Minibinder variants against the PLAT domain of Clostridium perfringens phospholipase C

Target sequence: KELVAYISTSGEKDAGTDDYMYFGIKTKDGKTQEWEMDNPGNDFMTGSKDTYTFKLKDENLKIDDIQNMWIRKRKYTAFPDAYKPENIKIIANGKVVVDKDINEWISGNSTYNIK

Starting binder, 87 residues: SLNEAMKAMLRVIKAKHAEYEAQLAELKDSGKKFDRKEVVSQLKVVYRKYRGKARKLKSFKELYEYRNDYIEMSKEFKSIVDKVRSQ

Modelled complex:
């Protein structure tokens, strides 16, 4: 089973980031999974739209068992590289299960909760 | 695999960029005066230039040859930081 994320980055000046970005979920049983969002090419450029596919570890996991979703940013340099996502859509089994406008700055080492 | 080798190269590029940003931070902490936003931007431009080149590699042969670009990237980073150090 797979989740597909569509992430758009704001067109505002300096909205993009070169920092590490992760997508994570927590299921009802308390277990978590995280994936680095790293495609060939440049990810999270100002004004970009990026697509990521996440393979779930447990093939028996039901989409309804997902309680929480987040984006986690991790710095790799000594200077700030804040990120401003515009929107995120999460697709499960061909259906949109999350469609959220974000438009908030994510700074430093931080986690933005989607749901 | 080629994807794994590419990811390893991108991590090495990120590590070199972080190394020079750490040097810049040490200069800042020691009281060296410079336009931090401008110099950080110059380092990011160099990083993005060479990351962009690495992302276009399509074979192990091209990846092997990319080591020359990595050397040039390192020189460009060093030139930027050394200019700050010499002020």
């Amino acid at each position: 089973k797979e989740l597909v994320a569509y992430i758009s980055t704001s067109g505002e000046k300096d909205a993009g980031t070169d920092d590490y970005m992760y997508f994570g979920i927590k299921t009802k049983d308390g277990k978590t999974q995280e994936w680095e969002m790293d495609n060939p090419g440049n990810d999270f450029m100002t004004g970009s739209k990026d697509t990521y596919t996440f393979k779930l570890k447990d093939e028996n996991l039901k989409i309804d068992d997902i309680q929480n979703m987040w984006i986690r940013k991790r710095k790799y340099t000594a200077f700030p590289d804040a990120y401003k996502p515009e929107n995120i859509k999460i697709i499960a089994n061909g259906k949109v299960v999350v469609d959220k406008d974000i438009n908030e700055w994510i700074s430093g080492n931080s986690t933005y909760n989607i749901k | 695999s080629l994807n794994e080798a590419m990811k390893a190269m991108l991590r090495v590029i990120k590590a070199k960029h972080a190394e020079y940003e750490a040097q810049l931070a040490e200069l800042k902490d020691s009281g060296k005066k410079f336009d931090r936003k401008e110099v950080v931007s110059q380092l990011k431009v160099v990083y993005r230039k060479y990351r962009g080149k690495a992302r276009k590699l399509k074979s192990f042969k091209e990846l092997y040859e990319y080591r020359n670009d990595y050397i040039e990237m390192s020189k460009e980073f060093k030139s930027i930081v050394d200019k700050v150090r010499s002020q």

The site is mostly loops. At the start, binder helix 1 lies against target Tyr20, Tyr76, Thr77 and Phe79, while helix 2 forms salt bridges with target Asp18, Asp43 and Asp81. All structures and binding effects here are computed, not measured.

Each round makes one or more swaps in the parent, the best design so far. Residues belong to the binder unless marked as the target's.

Round 1. Q: Do A18W, R48K and R55F together cost any predicted binding? A: Yes, some is lost. Ala18 fits against target Tyr76 and Thr77, Arg48 pairs with target Asp18, and Arg55 hydrogen-bonds to the backbone of target Gly41. The variant cannot be placed reliably, so its contacts are unknown and no single swap takes the blame.

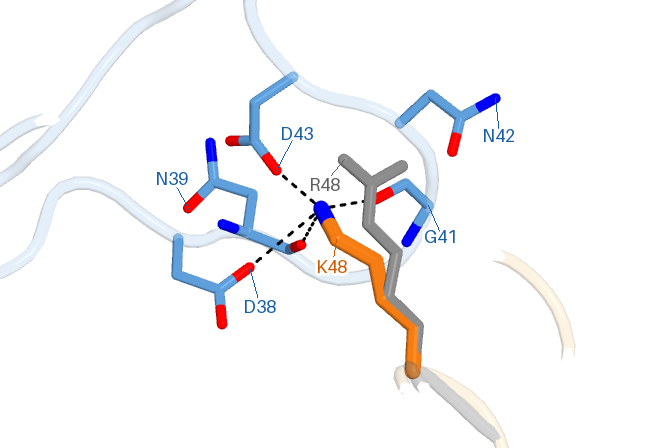
R48K near target Asp38, Asn42 and Asp43, with the old binder laid onto the new pose; the old side chain is gray, the new one orange and target residues blue. Throughout, dashed lines are the polar contacts of just the one model drawn; some don't hold up in repeat predictions, and the text doesn't count them.

Round 2. Q: What is the expected binding outcome of R55T? A: Binding is about unchanged, and the parent stays. Threonine still touches target Gly41 but lacks arginine's hydrogen bond. The binder shifts, bringing Asn3 and Met6 against target Pro40 and Lys7 to the backbone of target Asp38, which may compensate.

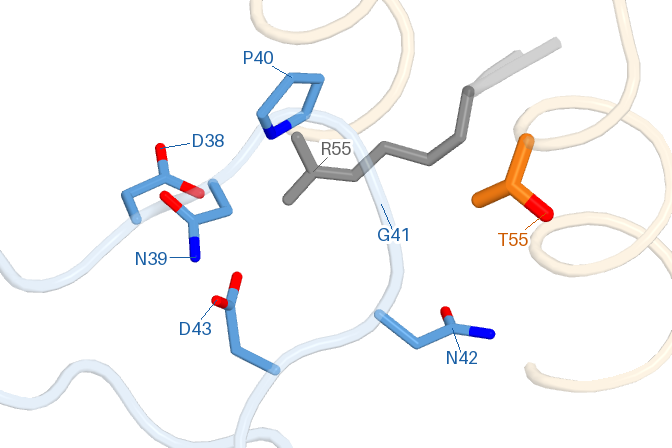
R55T beside the target loop from Asp38 to Asp43.

Round 3. Q: How does K14W affect modelled binding strength? A: It decreases. Lys14 lies along target Tyr20 and Tyr76 and hydrogen-bonds to the backbone of target Asp18. The tryptophan variant has no dependable pose; a slender, positive side chain plausibly suits this spot better than a bulky ring.

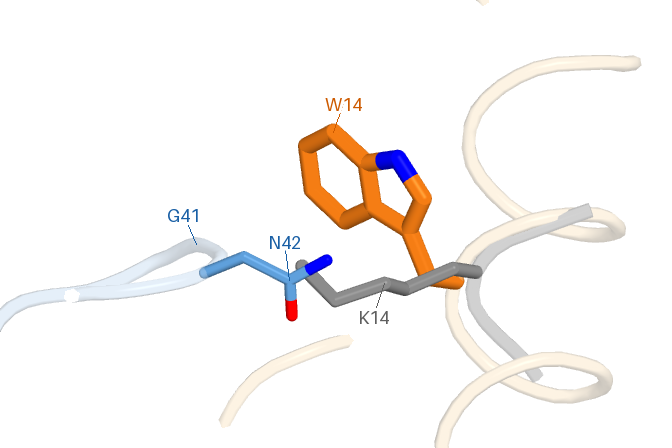
K14W with target Gly41 and Asn42, the old binder overlaid on the new pose.

Round 4. Q: Is H17D with E21M and R55G predicted to be affinity-enhancing, affinity-reducing or neutral? A: Affinity-reducing. In the parent, His17, Glu21 and Arg55 hydrogen-bond to target Tyr76, Thr77 and Gly41, respectively. Glycine may also loosen helix 2, but the variant's placement is uncertain and the swaps cannot be judged separately.

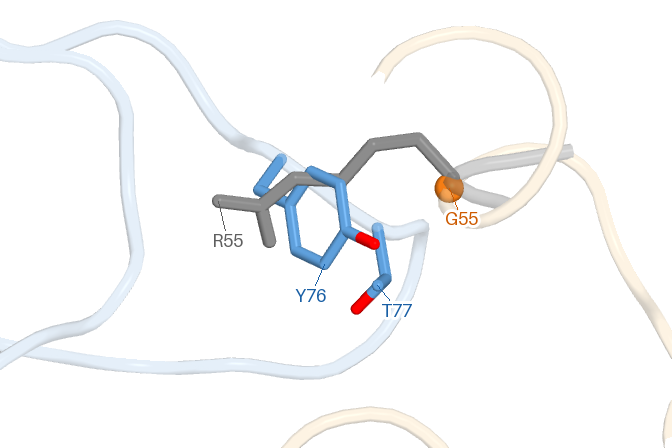
R55G with target Tyr76 and Thr77, the old binder overlaid on the new pose.

Round 5. Q: Do L10K, E21M and R51I cost anything in computed binding? A: No, the gain is large, and this becomes the parent. Leu10 has no stable contact, whereas Lys10, in a shifted pose, forms salt bridges with target Asp38 and Asp43 and hydrogen bonds to the backbone of target Asn39 and Gly41. An amine suits this oxygen-rich loop. Ile51 gives up arginine's bridge to target Asp43 and rests on target Gly41 and Asn42. Met21 loses a hydrogen bond but stays against target Thr77 and Phe79. The gain belongs to the combination.

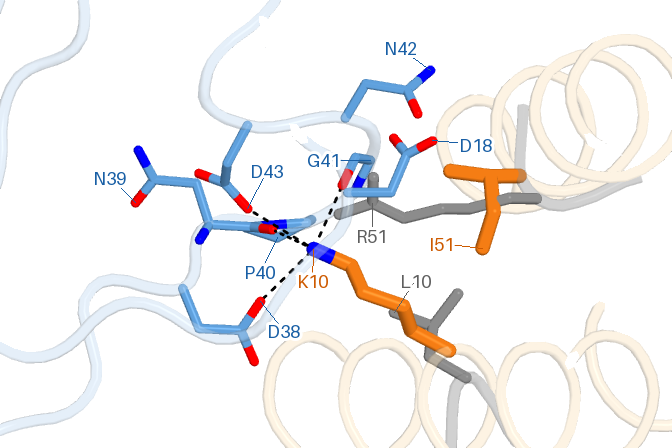
L10K and R51I with target Asp18 and the loop from Asp38 to Asp43.

Round 6. Q: What binding outcome is expected from K10Y with A25F? A: Greatly diminished binding. Tyr10 only grazes target Asp38, and lysine's polar network is gone. Phe25 keeps alanine's contact with target Phe79 and adds target Ala78, while Val40 leaves that ring. The missing charge is a likely cause, though either swap could contribute.

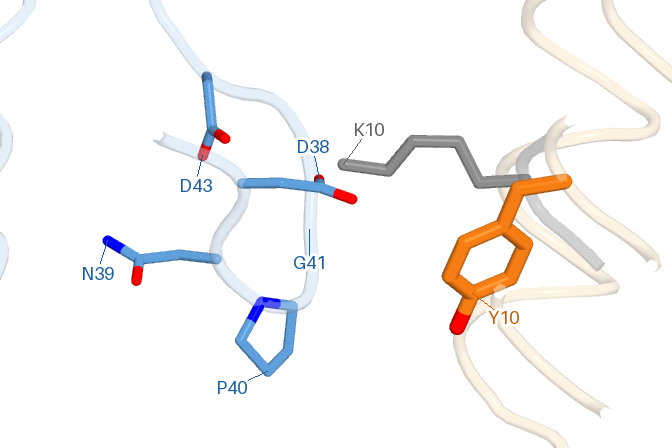
K10Y with target Asp38, Asn39, Gly41 and Asp43.

Round 7. Q: What is the impact of I51Q on predicted binding strength? A: It falls. Gln51 finds no lasting partner where isoleucine covers target Gly41 and Asn42, and Arg55 also leaves that glycine. A compact nonpolar side chain seems to fit this stretch better.

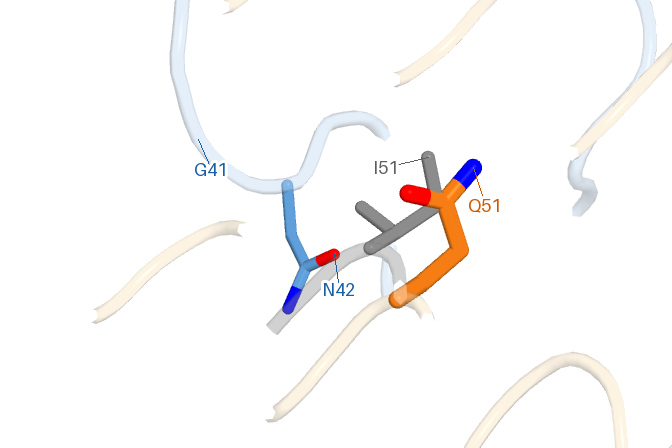
I51Q with target Gly41 and Asn42.

Round 8. Q: Does R48D enhance, reduce or preserve modelled affinity? A: It reduces it. Arg48 forms a salt bridge with target Asp18 and leans on target Met45. Aspartate instead puts like charges side by side, which probably repel. Leu24 and Ala25 also lose touch with target Phe79.

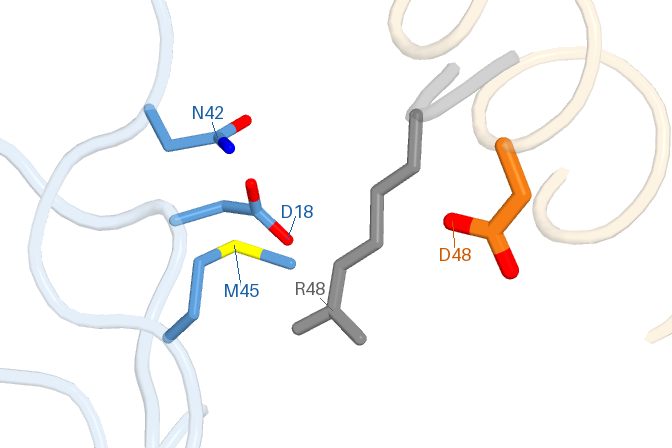
R48D with target Asp18, Asn42 and Met45.

Round 9. Q: Is there a predicted binding cost to N3L, R11N and K44I together? A: Yes, a large one. Asn3 only brushes target Pro40, but Arg11 and Lys44 pair with target Glu36 and Asp81. No trustworthy pose emerges for the variant. Removing both positive charges is a plausible explanation.

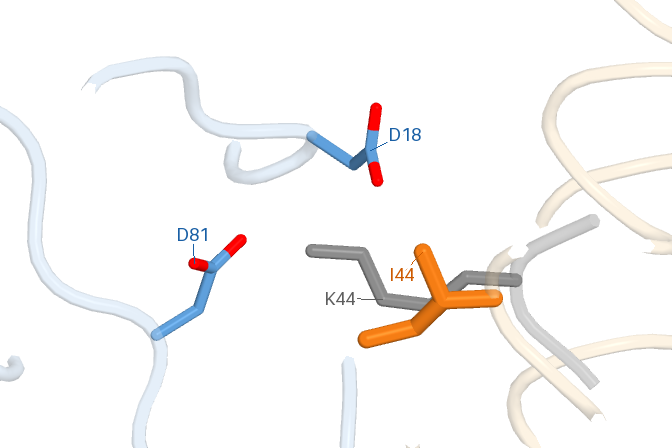
K44I with target Asp18 and Asp81.

Round 10. Q: What is the expected outcome of R55Q? A: Diminished binding. Arg55 rests on target Pro40 and Gly41; glutamine keeps the glycine contact and hydrogen-bonds to target Asn42. Meanwhile Ile51 comes off the loop. That may be the cost, since Arg55 proves replaceable in round 2, before Ile51 is present.

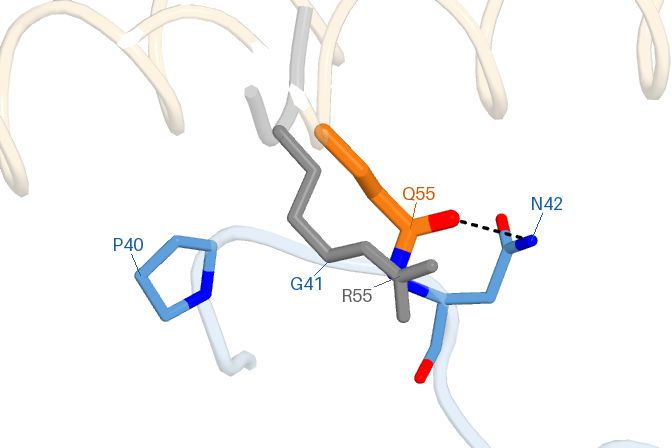
R55Q with target Pro40, Gly41 and Asn42.

Round 11. Q: What does R11E do to computed binding strength? A: It lowers it. Glu11 hydrogen-bonds to target Tyr20, but sets a negative charge beside target Glu36, arginine's former salt-bridge partner. Lys10 also loses its bonds to target Asn39, Gly41 and Asp43, suggesting that the disturbance spreads.

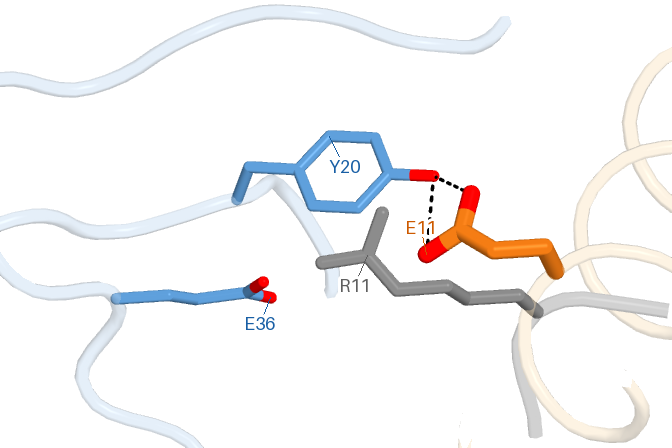
R11E with target Tyr20 and Glu36.

Round 12. Q: Is R11Q with E65D predicted to enhance affinity, reduce it or be neutral? A: It probably reduces it. Gln11 trades the salt bridge with target Glu36 for a hydrogen bond to target Tyr20. Lys10 pairs with that glutamate instead and loses much of its hold on the loop. Position 65, on helix 3, has no regular target contact in either form.

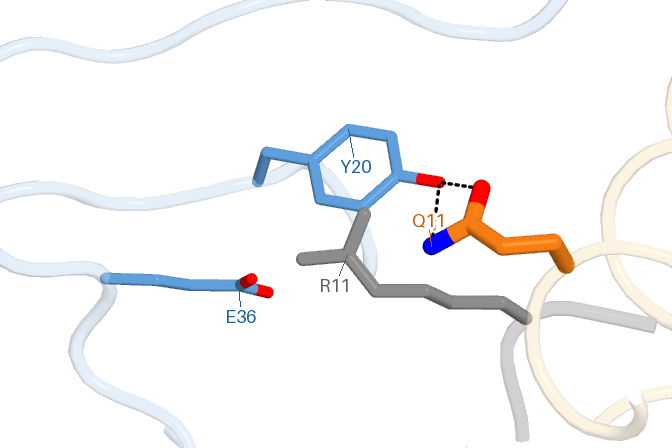
R11Q with target Tyr20 and Glu36.

Round 13. Q: Do K14R, M21Y and K75N cost any modelled binding? A: Yes, a great deal. Arg14 keeps lysine's contacts and adds a salt bridge to target Glu36, Tyr21 adds target Tyr76 to methionine's partners, and position 75 stays off the interface. However, Ala18 parts from target Tyr76 and Thr77, and Ala25 from target Phe79. The larger Tyr21 may prop these small residues away, but it is not tested alone.

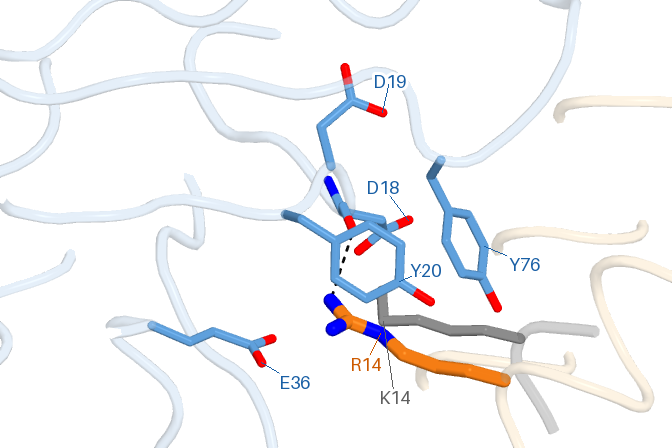
K14R with target Asp18, Tyr20, Glu36 and Tyr76.

Round 14. Q: What is expected of binding after K10N? A: It weakens. Short, neutral asparagine keeps none of lysine's bonds to target Asp38, Asn39, Gly41 and Asp43, and Ile51 loses its packing too. This lone swap supports a role for Lys10 in the gain of round 5.

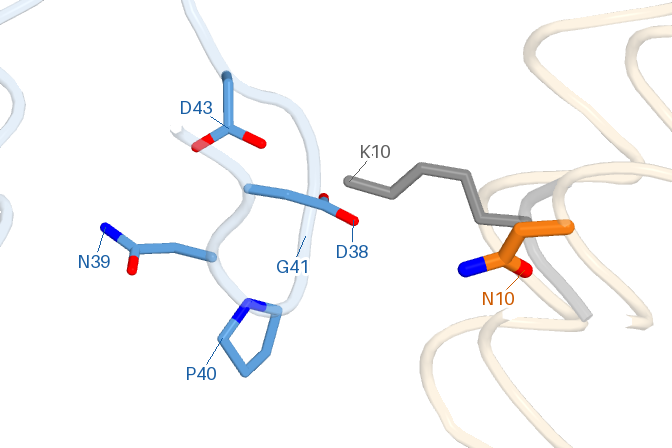
K10N with target Asp38, Asn39, Gly41 and Asp43.

Round 15. Q: How do K14R, H17K and K44R affect predicted binding strength? A: It is essentially unaffected, and the parent stays. New salt bridges join Arg14 to target Glu36 and both Lys17 and Arg44 to target Asp18. Arg11 loses its own bridge to target Glu36, so the new side chains may just compete for acids that already have partners.

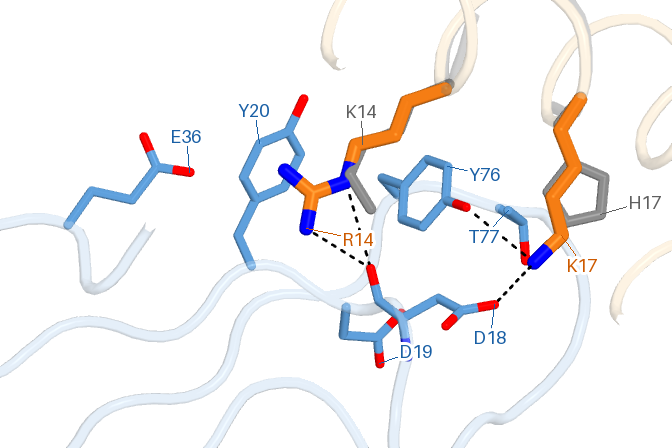
K14R and H17K with target Asp18, Tyr20, Glu36 and Tyr76.

Round 16. Q: Is R36V with K44R computed to be affinity-enhancing, affinity-reducing or neutral? A: Affinity-enhancing, and both swaps enter the parent. Arg36 has no settled partner, whereas Val36 joins the nonpolar residues around target Phe79. In place of lysine's salt bridge, Arg44 lies against target Asp81 and hydrogen-bonds to the backbone of target Phe79 and Pro80. Either swap, or both, may help.

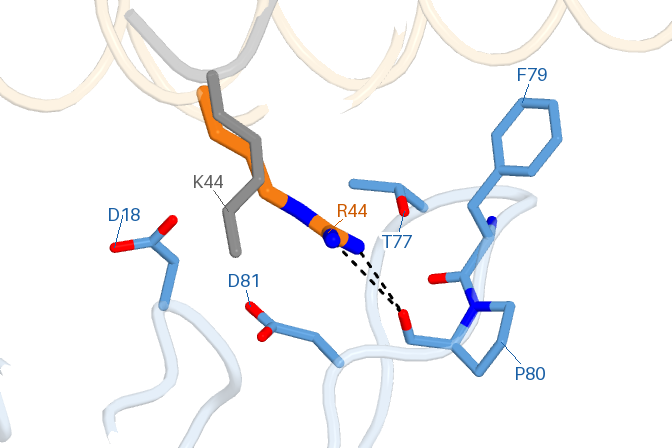
K44R with target Phe79, Pro80 and Asp81.

Round 17. Q: Does A54L cost anything in predicted binding? A: No, it gains, and the swap is carried forward. Neither side chain makes sustained contact with the target, so direct contacts do not explain this. Leucine may adjust the binder's own packing, since Asn3 now meets target Pro40 and Lys7 reaches target Asp38 and Asn39.

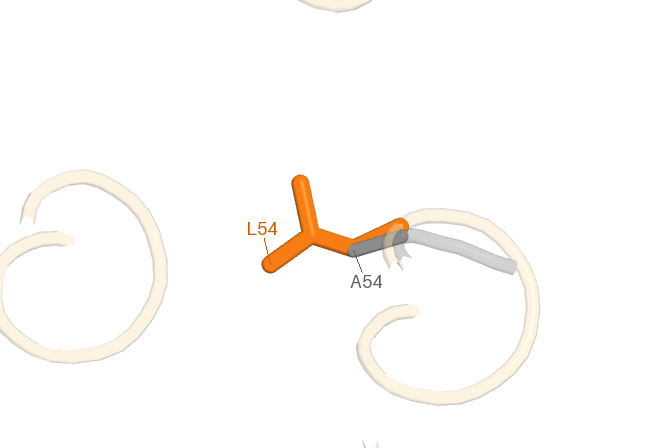
A54L, with no target residue near enough to draw.

Round 18. Q: What is the expected binding outcome of N3F? A: Roughly unchanged binding, so the parent stays. Phenylalanine sits on target Pro40 as asparagine does, while Lys7 lets go of target Asp38 and Asn39. The larger ring seems to offer no net benefit.

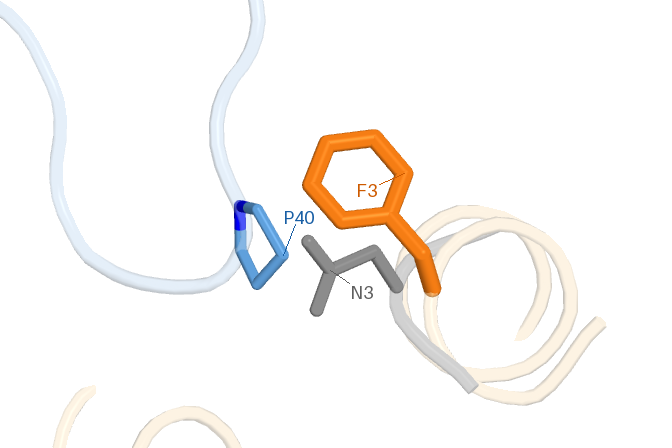
N3F with target Pro40.

The best design overall comes from round 17. It carries L10K, E21M, R36V, K44R, R51I and A54L, has a confidently modelled interface, and is predicted to bind far better than the start.

Final sequence: SLNEAMKAMKRVIKAKHAEYMAQLAELKDSGKKFDVKEVVSQLRVVYRKYIGKLRKLKSFKELYEYRNDYIEMSKEFKSIVDKVRSQ

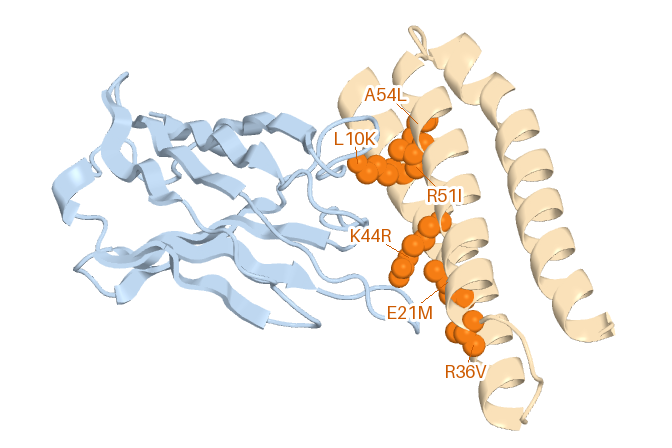
The whole final complex, with the target pale blue, the binder pale orange and side chains that differ from the start as orange spheres.

The predictions favor positive side chains matched to particular acids: Lys10 at target Asp38 and Asp43, Arg11 at target Glu36, Arg48 at target Asp18, and Arg44 at target Asp81 and the nearby backbone. They also favor modest nonpolar side chains, with Met21, Leu24, Ala25, Val36 and Val40 around target Phe79, Ile51 on target Gly41 and Asn42, and Leu54 helping indirectly. Lys14, His17 and Ala18 cover target Tyr76.

They disfavor acids at positions 11 and 48, loss of the lysine at 10, tryptophan at 14, and glutamine at 51 or 55. Aromatic rings at 18, 21 and 25 are suspect, though tested only alongside other swaps. Extra salt bridges to acids that are already paired bring no evident gain in predicted binding.